The binder, an antibody Fv, covered a surface of a Streptomyces STAS domain-containing protein formed by helices and their adjoining loops. The patch mixed hydrophobic side chains with charged and polar ones. All structures and binding outcomes here came from computation, and none was measured.

Target: MEDQWPAQLENCRVACPAGELDLATTLDFATLLRGTAPAAGADWLIVDLSRVTFMDCSPLRDLCTAWNRSRATGRWTRVVYDQAQIGRLLRLTSLQEQFPRYASIDDAWHEHDIGTAA

Starting design: VH: QVQLVQSGAEVKKPGSSVKVSCKASGGTYPDYVDGWVRQAPGQGLEWVGSVVPFLDNRNYARKFQGRVTITADKSSNIAYMELTSLRFEDTAVYYCAREDIEYEKEGGRRHFVVKWVWGQGTTVTVSS VL: QSALTQPPSASGSPGQSVTISCTGTYNDIDDDNYISWYQQHAGKVPKLMIFENSKRPSGVPDRFSGSKSGNTASLTVSGLQAEDEADYYCSSEYNKEGDSVFGGGTKLTVL

Predicted structure:
């Protein structure tokens, strides 16, 4: 019995922002995360941050909004990143448990996080 | 530059509570963390916890879980630390520290740095 | 438990250099987290001397330097002066569990 998982990866939406995420891009980022929901009105969402070159605190609110939206319907929002500065930003803002690190889209879909501990 | 001014010294009985305030003035960075550190007499520095007012997130050292509440009021620029069920071992100087997140560009690449500013400290004495 | 280990004391003569070590577990000191160093004179508030492993705040003399390699951070004070006599603390900022931790402190004596 598969609880709280899409049957296939194609039922999971993937958002792939690139470049710098800051106040200047927050509207575009929020729109990307909101997306076009399925008819059921809820998302299994993977946010792939691997192409992000810089991130300040402004996109963190958008990530939290997406996470809360997913949770309200029994779904999840998961993030993929490997940049040390993103990990540090999440830790200092106390978001590291809400957004554990996933190494790839496939790992995020299978709930296989790597974390930062050996 | 940010300046932090803390409330005055307190003398408390075991089993009671204390609430220390920390008012920030100056500075304009919108992204920051308000942290708390204590130092018992003759001892080293010990982290108590923090609050992230921007996200309303909190993190407490395991030792203080269940006894500490850290809050912030962004409109007044005041952070608070409340410690309950006081014991003799809680006698210490309690410091607030603001951790400003600044954004820099170095060698054509943007990054952030975190810089700390400390309050003057508040002495809490637990005595019967 | 995940406290950072520092020597309890260090000493040097005026003009010499002293290095203070700070050793932790992987959870407290790794490639991704940053180490700060604080100076505390008796009865005073701690003063930030080094942040992000090796950077100095404005107003801190360049004779204070920091480094990090593996699970060990170091503070080097060169050209020792009498006013450098103080307690020195390392701190790991937001370890893998999100906690900040301090070393036990090193009392630096200028002979």
């Amino acid at each position: 019995m598969e609880d709280q998982w899409p049957a296939q990866l194609e039922n999971c939406r993937v958002a792939c922002p690139a470049g710098e995420l800051d106040l200047a891009t927050t509207l575009d980022f929020a729109t990307l995360l909101r997306g076009t929901a399925p008819a059921a009105g809820a998302d299994w969402l993977i946010v792939d941050l691997s192409r992000v070159t810089f991130m300040d605190c402004s996109p963190l609110r958008d990530l939290c909004t997406a996470w809360n939206r997913s949770r309200a319907t029994g779904r999840w929002t998961r993030v993929v990143y490997d940049q040390a500065q993103i990990g540090r930003l999440l830790r200092l803002t106390s978001l590291q448990e809400q957004f554990p690190r996933y190494a790839s889209i496939d790992d995020a879909w299978h709930e296989h996080d790597i974390g930062t501990a050996a | 530059q940010v300046q932090l001014v803390q409330s005055g010294a307190e003398v408390k009985k075991p089993g009671s509570s204390v609430k220390v305030s920390c008012k920030a003035s100056g500075g304009t960075y919108p992204d920051y963390v308000d942290g708390w550190v204590r130092q018992a007499p003759g001892q080293g520095l010990e982290w108590v916890g923090s609050v992230v007012p921007f996200l309303d997130n909190r993190n407490y050292a395991r030792k203080f879980q269940g006894r500490v509440t850290i809050t912030a009021d962004k409109s007044s620029n005041i952070a608070y630390m409340e410690l309950t069920s006081l014991r003799f071992e809680d006698t210490a100087v309690y410091y607030c520290a603001r951790e400003d997140i600044e954004y820099e560009k170095e060698g054509g690449r943007r990054h952030f740095v975190v810089k700390w500013v400390w309050g003057q400290g508040t002495t809490v004495t637990v005595s019967s | 438990q995940s406290a950072l280990t520092q020597p309890p004391s260090a000493s040097g003569s005026p003009g010499q250099s002293v290095t203070i070590s700070c050793t932790g577990t992987y959870n407290d000191i790794d490639d991704d987290n940053y180490i700060s160093w604080y100076q505390q004179h008796a009865g005073k508030v701690p003063k930030l001397m080094i942040f992000e492993n090796s950077k100095r705040p404005s107003g801190v003399p360049d004779r204070f330097s920091g480094s990090k390699s593996g699970n060990t951070a170091s503070l080097t004070v060169s050209g020792l002066q009498a006013e450098d006599e103080a307690d020195y603390y390392c701190s790991s900022e937001y370890n893998k569990e999100g906690d900040s931790v301090f070393g036990g402190g090193t009392k630096l004596t200028v002979l």

Numbering is sequential along each chain, not by an antibody scheme. Each mutant was built on the incumbent, the best design up to that point, and compared with it.

## Mutant 1: heavy-chain 57 and 110

The heavy-chain changes were N to M at position 57 (CDR-H2) and R to V at position 110 (CDR-H3). N57 had hydrogen-bonded to the backbone of target T93, while R110 had packed against target E20 and F54 and formed salt bridges with E20 and D22.

The computed result was weaker binding, and the starting design stayed. M57 lay against target S94 and L95. V110 touched target F54, M55 and Q85 and made a backbone hydrogen bond with T53, while heavy-chain K105 paired with target E20. Trading well-matched polar groups for hydrophobic ones was a plausible cost, though neither change was tried alone.

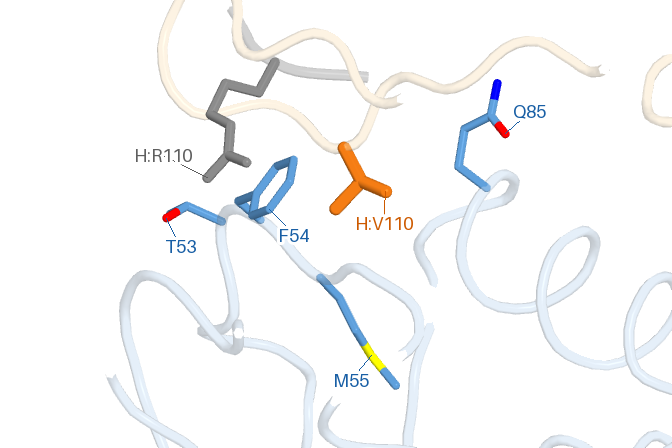
Heavy-chain R to V at position 110 near target T53, F54, M55 and Q85, with the old binder overlaid on the new pose, the old side chain gray, the new one orange and target residues blue. Here and below, any dashes link polar atoms that lie close in one sampled model; some don't hold up in repeat predictions, and the text doesn't count them.

## Mutant 2: heavy-chain 112 and light-chain 33

This mutant combined F to I at heavy-chain position 112 (CDR-H3) with N to E at light-chain position 33 (CDR-L1). F112 had rested on target Q85, R88, L89 and L92; N33 had only grazed target R91.

Predicted binding improved, and the mutant became the incumbent. I112 packed against target Q85 and L89, with a backbone hydrogen bond to R88. Heavy-chain L55, I101 and V114 gained contact with target R61, C57 and L92, respectively. The smaller side chain may have let the loop settle, or E33, though still marginal, may have suited the positive charge of target R91.

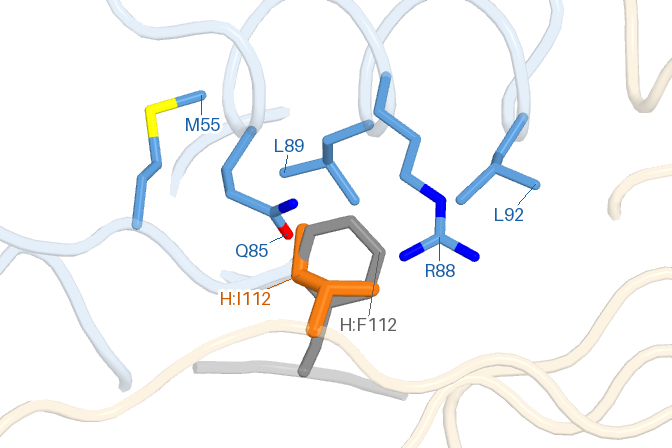
Heavy-chain F to I at position 112, with target M55, Q85, R88, L89 and L92.

## Mutant 3: light-chain 96

The change was K to G at light-chain position 96 (CDR-L3), where the lysine had brushed target R91 and Q96.

Predicted binding strength seemed level with the incumbent, which was kept. G96 just reached target E97. Hydrogen bonds from heavy-chain N57 to target T93 and from light-chain D32 and Y94 to target R91 disappeared, suggesting that they contributed little.

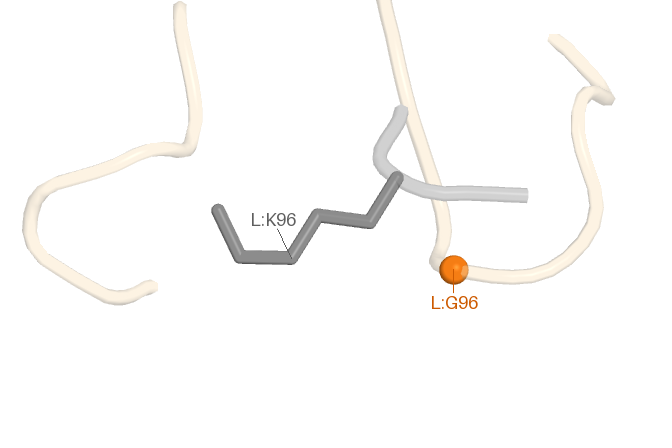
Light-chain K to G at position 96, old binder overlaid on the new pose, with no target residue close enough to draw.

## Mutant 4: heavy-chain 103 and light-chain 98

Y to H at heavy-chain position 103 (CDR-H3) came with G to N at light-chain position 98 (CDR-L3). Y103 had packed on target F54 and D56 and hydrogen-bonded to the C57 backbone. G98 had skimmed target Q96.

Modelled binding was essentially unaffected, so neither change was kept. H103 touched only target F54, and N98 had no steady partner. The tyrosine's extra reach appeared dispensable.

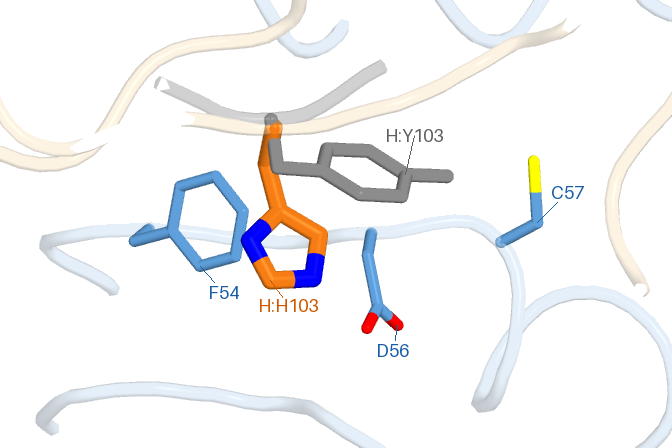
Heavy-chain Y to H at position 103, with target F54, D56 and C57.

## Mutant 5: light-chain 98

G to D at light-chain position 98 replaced the glycine at the fringe of target Q96.

The calculation gave roughly unaltered binding, and the incumbent stood. D98 made no lasting contact, which probably explained why its charge mattered little.

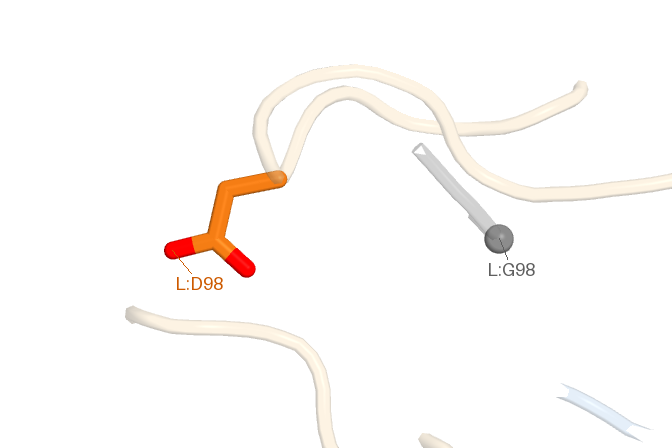
Light-chain G to D at position 98, old binder overlaid on the new pose, with no target residue within drawing range.

## Mutant 6: heavy-chain 112 and light-chain 94

The changes were I to F at heavy-chain position 112 and Y to P at light-chain position 94 (CDR-L3). I112 had contacted target Q85, R88 and L89. Y94 had packed on target R91 and L92, with a backbone hydrogen bond to R91.

Predicted binding held, and the incumbent remained. F112 recovered its original contacts, while P94 kept only target L92. Restoring the phenylalanine at no evident cost, albeit alongside another change, cautioned against crediting mutant 2's gain to isoleucine alone.

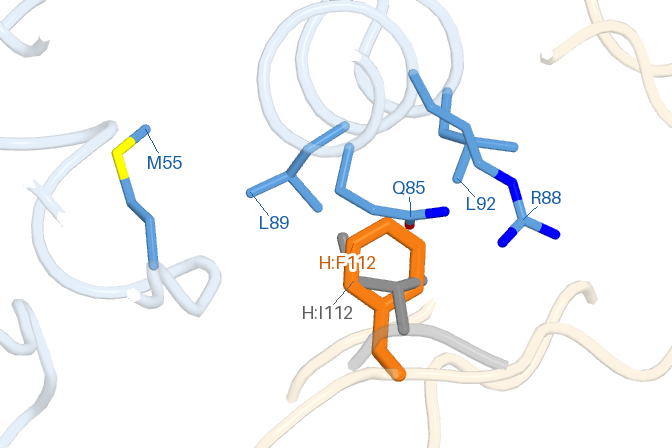
Heavy-chain I to F at position 112, with target M55, Q85, R88, L89 and L92.

## Mutant 7: heavy-chain 112 and light-chain 32

I to V at heavy-chain position 112 was paired with D to M at light-chain position 32 (CDR-L1). I112 had sat against target Q85 and L89, and D32 had made a backbone hydrogen bond to target R91.

Modelled affinity looked comparable to the incumbent's, and the pair was dropped. V112 lost target L89 but retained Q85 and the backbone bond to R88; M32 had no stable contact. Position 112 apparently accepted hydrophobic side chains of several sizes.

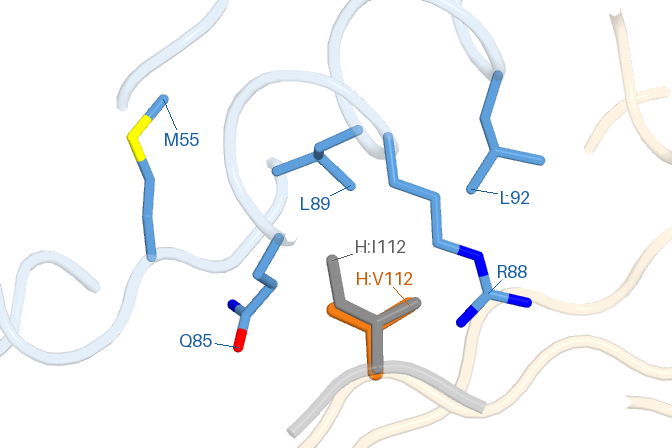
Heavy-chain I to V at position 112, with target M55, Q85, R88, L89 and L92.

## Mutant 8: heavy-chain 52

Here V to L at heavy-chain position 52 (CDR-H2) was examined. The valine had packed against target T93.

The change diminished predicted binding and was discarded. L52 still met target T93, but heavy-chain I101 lost target C57, and heavy-chain D31 came close to the like-charged target D56. The longer side chain may have nudged the neighboring loops out of position.

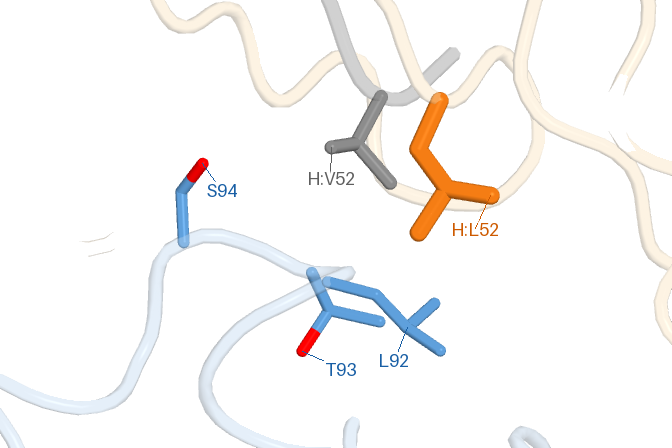
Heavy-chain V to L at position 52, with target L92, T93 and S94.

## Mutant 9: heavy-chain 31

The change was D to Y at heavy-chain position 31 (CDR-H1), where the aspartate had rested against target C57.

The computed result was tighter binding, and this mutant became the incumbent. Y31 covered target C57 and S58. Heavy-chain F54 gained target L60, and heavy-chain I112 gained target F54 and D56, while heavy-chain Y103 let go of target D56 and C57. The ring probably offered a broader packing surface, and removing a negative charge near target D56 may also have helped.

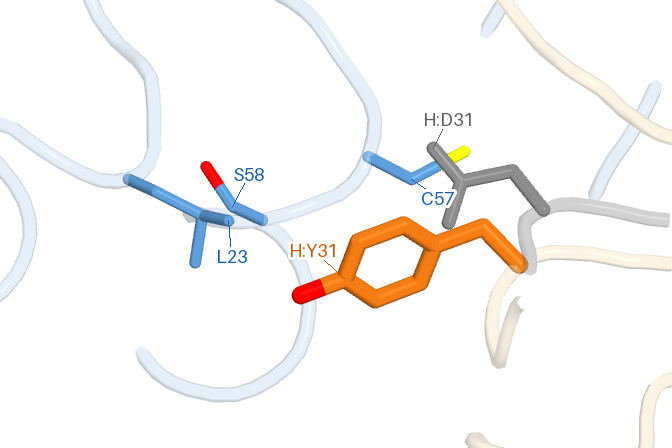
Heavy-chain D to Y at position 31, with target L23, C57 and S58.

## Mutant 10: heavy-chain 55 and 103

The heavy-chain changes were L to F at position 55 (CDR-H2) and Y to L at position 103. L55 had nestled against target L60, R61 and L95, and Y103 against target F54.

Predicted binding worsened greatly, and both were rejected. F55 additionally reached target C64 and T93, but its neighbor, heavy-chain F54, lost target C57, L60 and a backbone hydrogen bond to R61. L103 hardly met target F54 or D56. The bulkier ring may have displaced its neighbor, although lost packing at position 103 could have shared the blame.

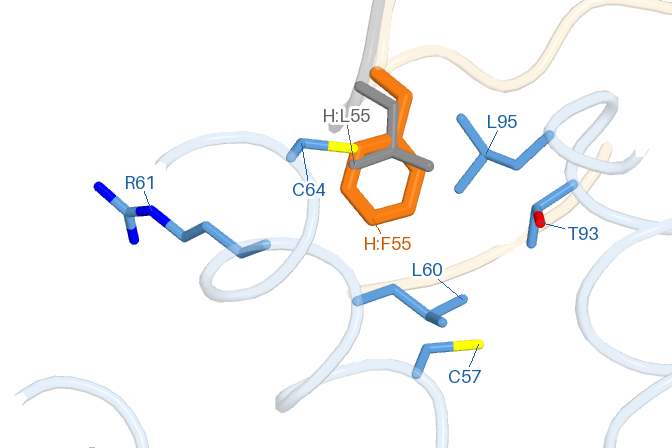
Heavy-chain L to F at position 55, with target C57, L60, R61, C64, T93 and L95.

## Mutant 11: heavy-chain 99 and light-chain 98

E to L at heavy-chain position 99 (CDR-H3) accompanied G to D at light-chain position 98. The old residues had made only glancing contact with target L92 and Q96, respectively.

Predicted binding strength appeared on a par with the incumbent, which stayed. L99 remained at the margin of target L92, and D98 found no regular partner. The leucine was probably too distant for its hydrophobicity to pay off.

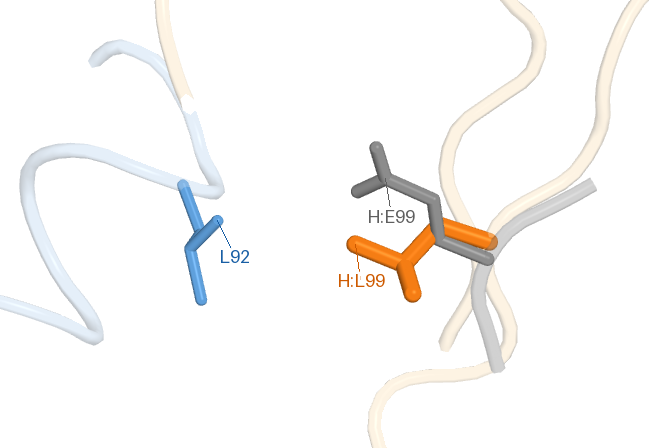
Heavy-chain E to L at position 99, with target L92.

## Mutant 12: light-chain 98

G to D at light-chain position 98, where the glycine had grazed target Q96, was now examined alone alongside heavy-chain Y31.

It left modelled binding much as it was and was not retained. D98 again stayed clear of the target. Light-chain D32 gained a salt bridge with target R91, while heavy-chain I112 and light-chain Y34 lost hydrogen bonds to target Q85, with no evident net effect.

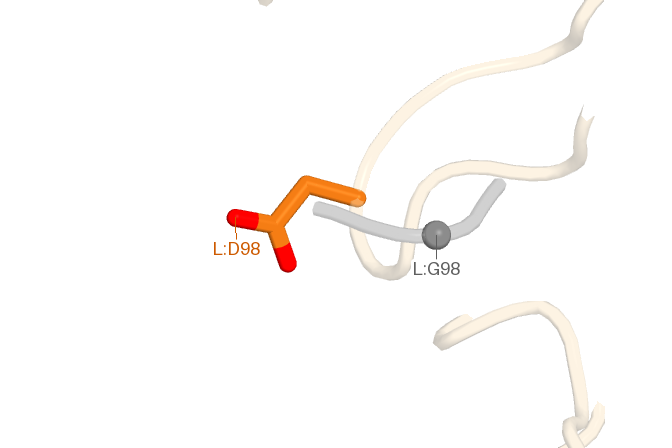
Light-chain G to D at position 98, old binder overlaid on the new pose, with no target residue near enough to show.

## Mutant 13: heavy-chain 103 and light-chain 98

Y to T at heavy-chain position 103 joined G to D at light-chain position 98. Y103 had leaned on target F54, and G98 had brushed target Q96.

Binding was computed to be about the same, and the incumbent was kept. T103 still packed on target F54, while D98 had no consistent contact. A ring therefore seemed unnecessary at position 103.

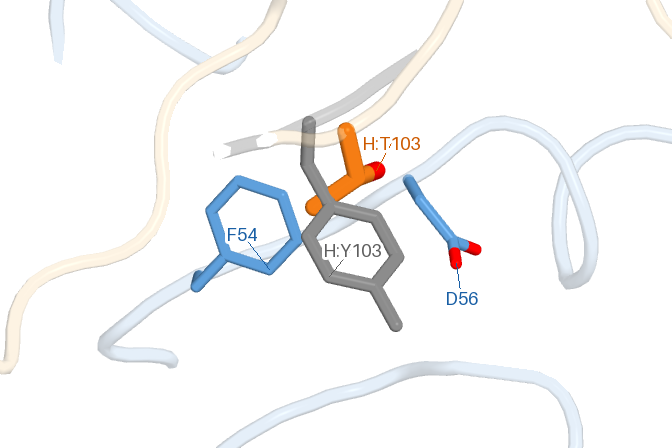
Heavy-chain Y to T at position 103, with target F54 and D56.

## Mutant 14: heavy-chain 57 and 101

The heavy-chain changes were N to Q at position 57 and I to Y at position 101 (CDR-H3). N57 had hydrogen-bonded to the backbone of target T93, and I101 had spanned target C57 and L92.

Predicted binding worsened sharply, and the mutant was discarded. The pose shifted, bringing heavy-chain Y29 and Y31 onto target L23. Q57 packed on target T93 without the hydrogen bond, and Y101 moved to target F54 and D56. Since that bond had vanished harmlessly in mutant 3, an oversized ring at position 101 was the likelier cause, though it was not isolated.

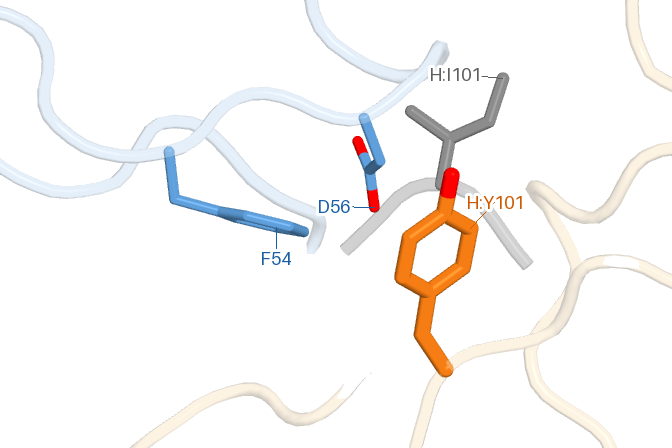
Heavy-chain I to Y at position 101, old binder overlaid on the new pose, with target F54 and D56.

## Mutant 15: light-chain 96

K to G at light-chain position 96 was revisited. In this incumbent the lysine had no steady target contact.

Expected binding strength stayed near that of the incumbent, which remained. G96 just grazed target Q96, consistent with a peripheral position whose side chain added little.

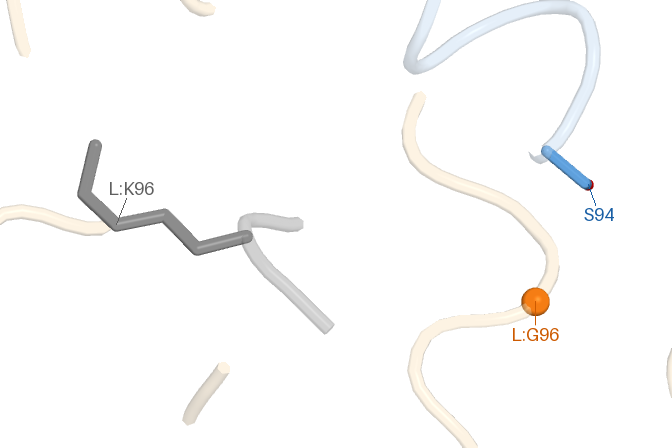
Light-chain K to G at position 96, old binder overlaid on the new pose, with target S94.

## Mutant 16: heavy-chain 31 and light-chain 98

Here Y to Q at heavy-chain position 31 was examined with G to N at light-chain position 98. Y31 had covered target C57 and S58, and G98 had skimmed target Q96.

The pair reduced predicted binding and was dropped. Q31 packed on target C57 and hydrogen-bonded to its backbone but lost S58, and heavy-chain F54 lost target L60. N98 had no lasting contact. Given the tolerance at position 98, the likely cost was the missing ring, which a new hydrogen bond did not make up for.

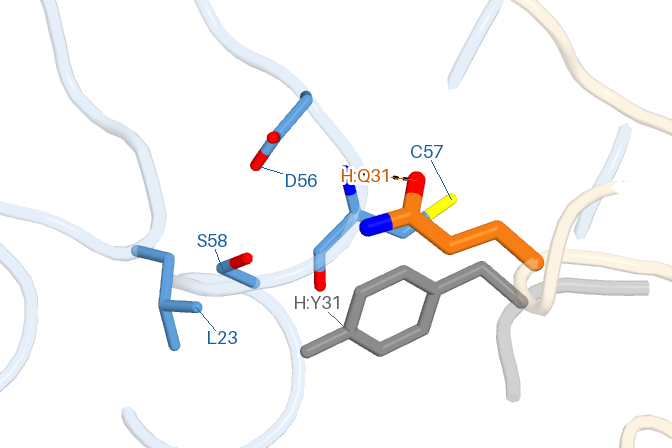
Heavy-chain Y to Q at position 31, with target L23, D56, C57 and S58.

## Mutant 17: light-chain 97 and 98

The light-chain changes were E to K at position 97 and G to D at position 98, both in CDR-L3. Each old residue had lightly touched target Q96.

The calculation gave little difference in binding, and the incumbent stood. K97 packed against target E97 without forming a salt bridge, and D98 had no steady partner. Charge seemed to matter little at this edge.

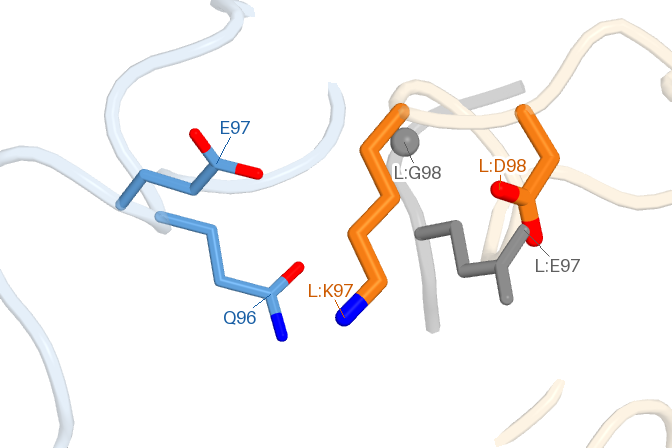
Light-chain E to K at position 97 and G to D at position 98, with target Q96 and E97.

## The best design and what the predictions favored

Mutant 9 was best overall, with far stronger predicted binding than the start and a confidently modelled interface. It carried D to Y at heavy-chain position 31, F to I at heavy-chain position 112 and N to E at light-chain position 33.

Final design: VH: QVQLVQSGAEVKKPGSSVKVSCKASGGTYPYYVDGWVRQAPGQGLEWVGSVVPFLDNRNYARKFQGRVTITADKSSNIAYMELTSLRFEDTAVYYCAREDIEYEKEGGRRHIVVKWVWGQGTTVTVSS VL: QSALTQPPSASGSPGQSVTISCTGTYNDIDDDEYISWYQQHAGKVPKLMIFENSKRPSGVPDRFSGSKSGNTASLTVSGLQAEDEADYYCSSEYNKEGDSVFGGGTKLTVL

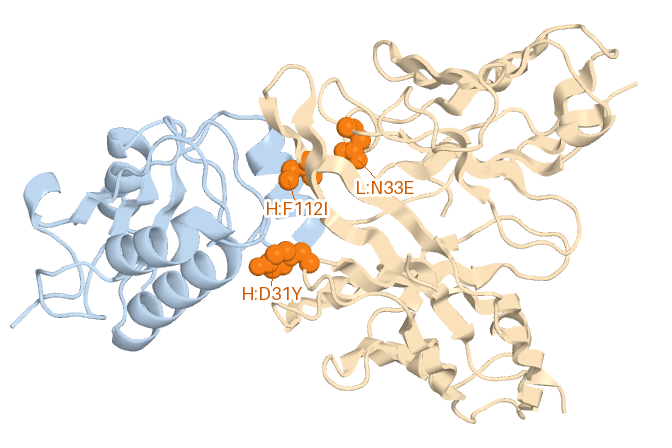
The final complex, with the target pale blue, the binder pale orange and side chains that differ from the start as orange spheres.

The predictions favored closely fitted heavy-chain packing: tyrosine at position 31 over target C57 and S58, compact valine at 52 against T93, phenylalanine at 54 and leucine at 55 around L60, and isoleucine at 101 between C57 and L92. Position 112 accepted several hydrophobic residues. Around this core, heavy-chain R110 paired with target E20 and D22, and light-chain E52 and E93 with target R88, although none of these salt bridges was tested alone. Light-chain positions 96 to 98 offered little to gain.

The predictions argued against aspartate or glutamine at heavy-chain position 31 and leucine at 52. Less certainly, because those changes came in pairs, they also argued against rings at heavy-chain positions 55 and 101 and against giving up the charge at 110.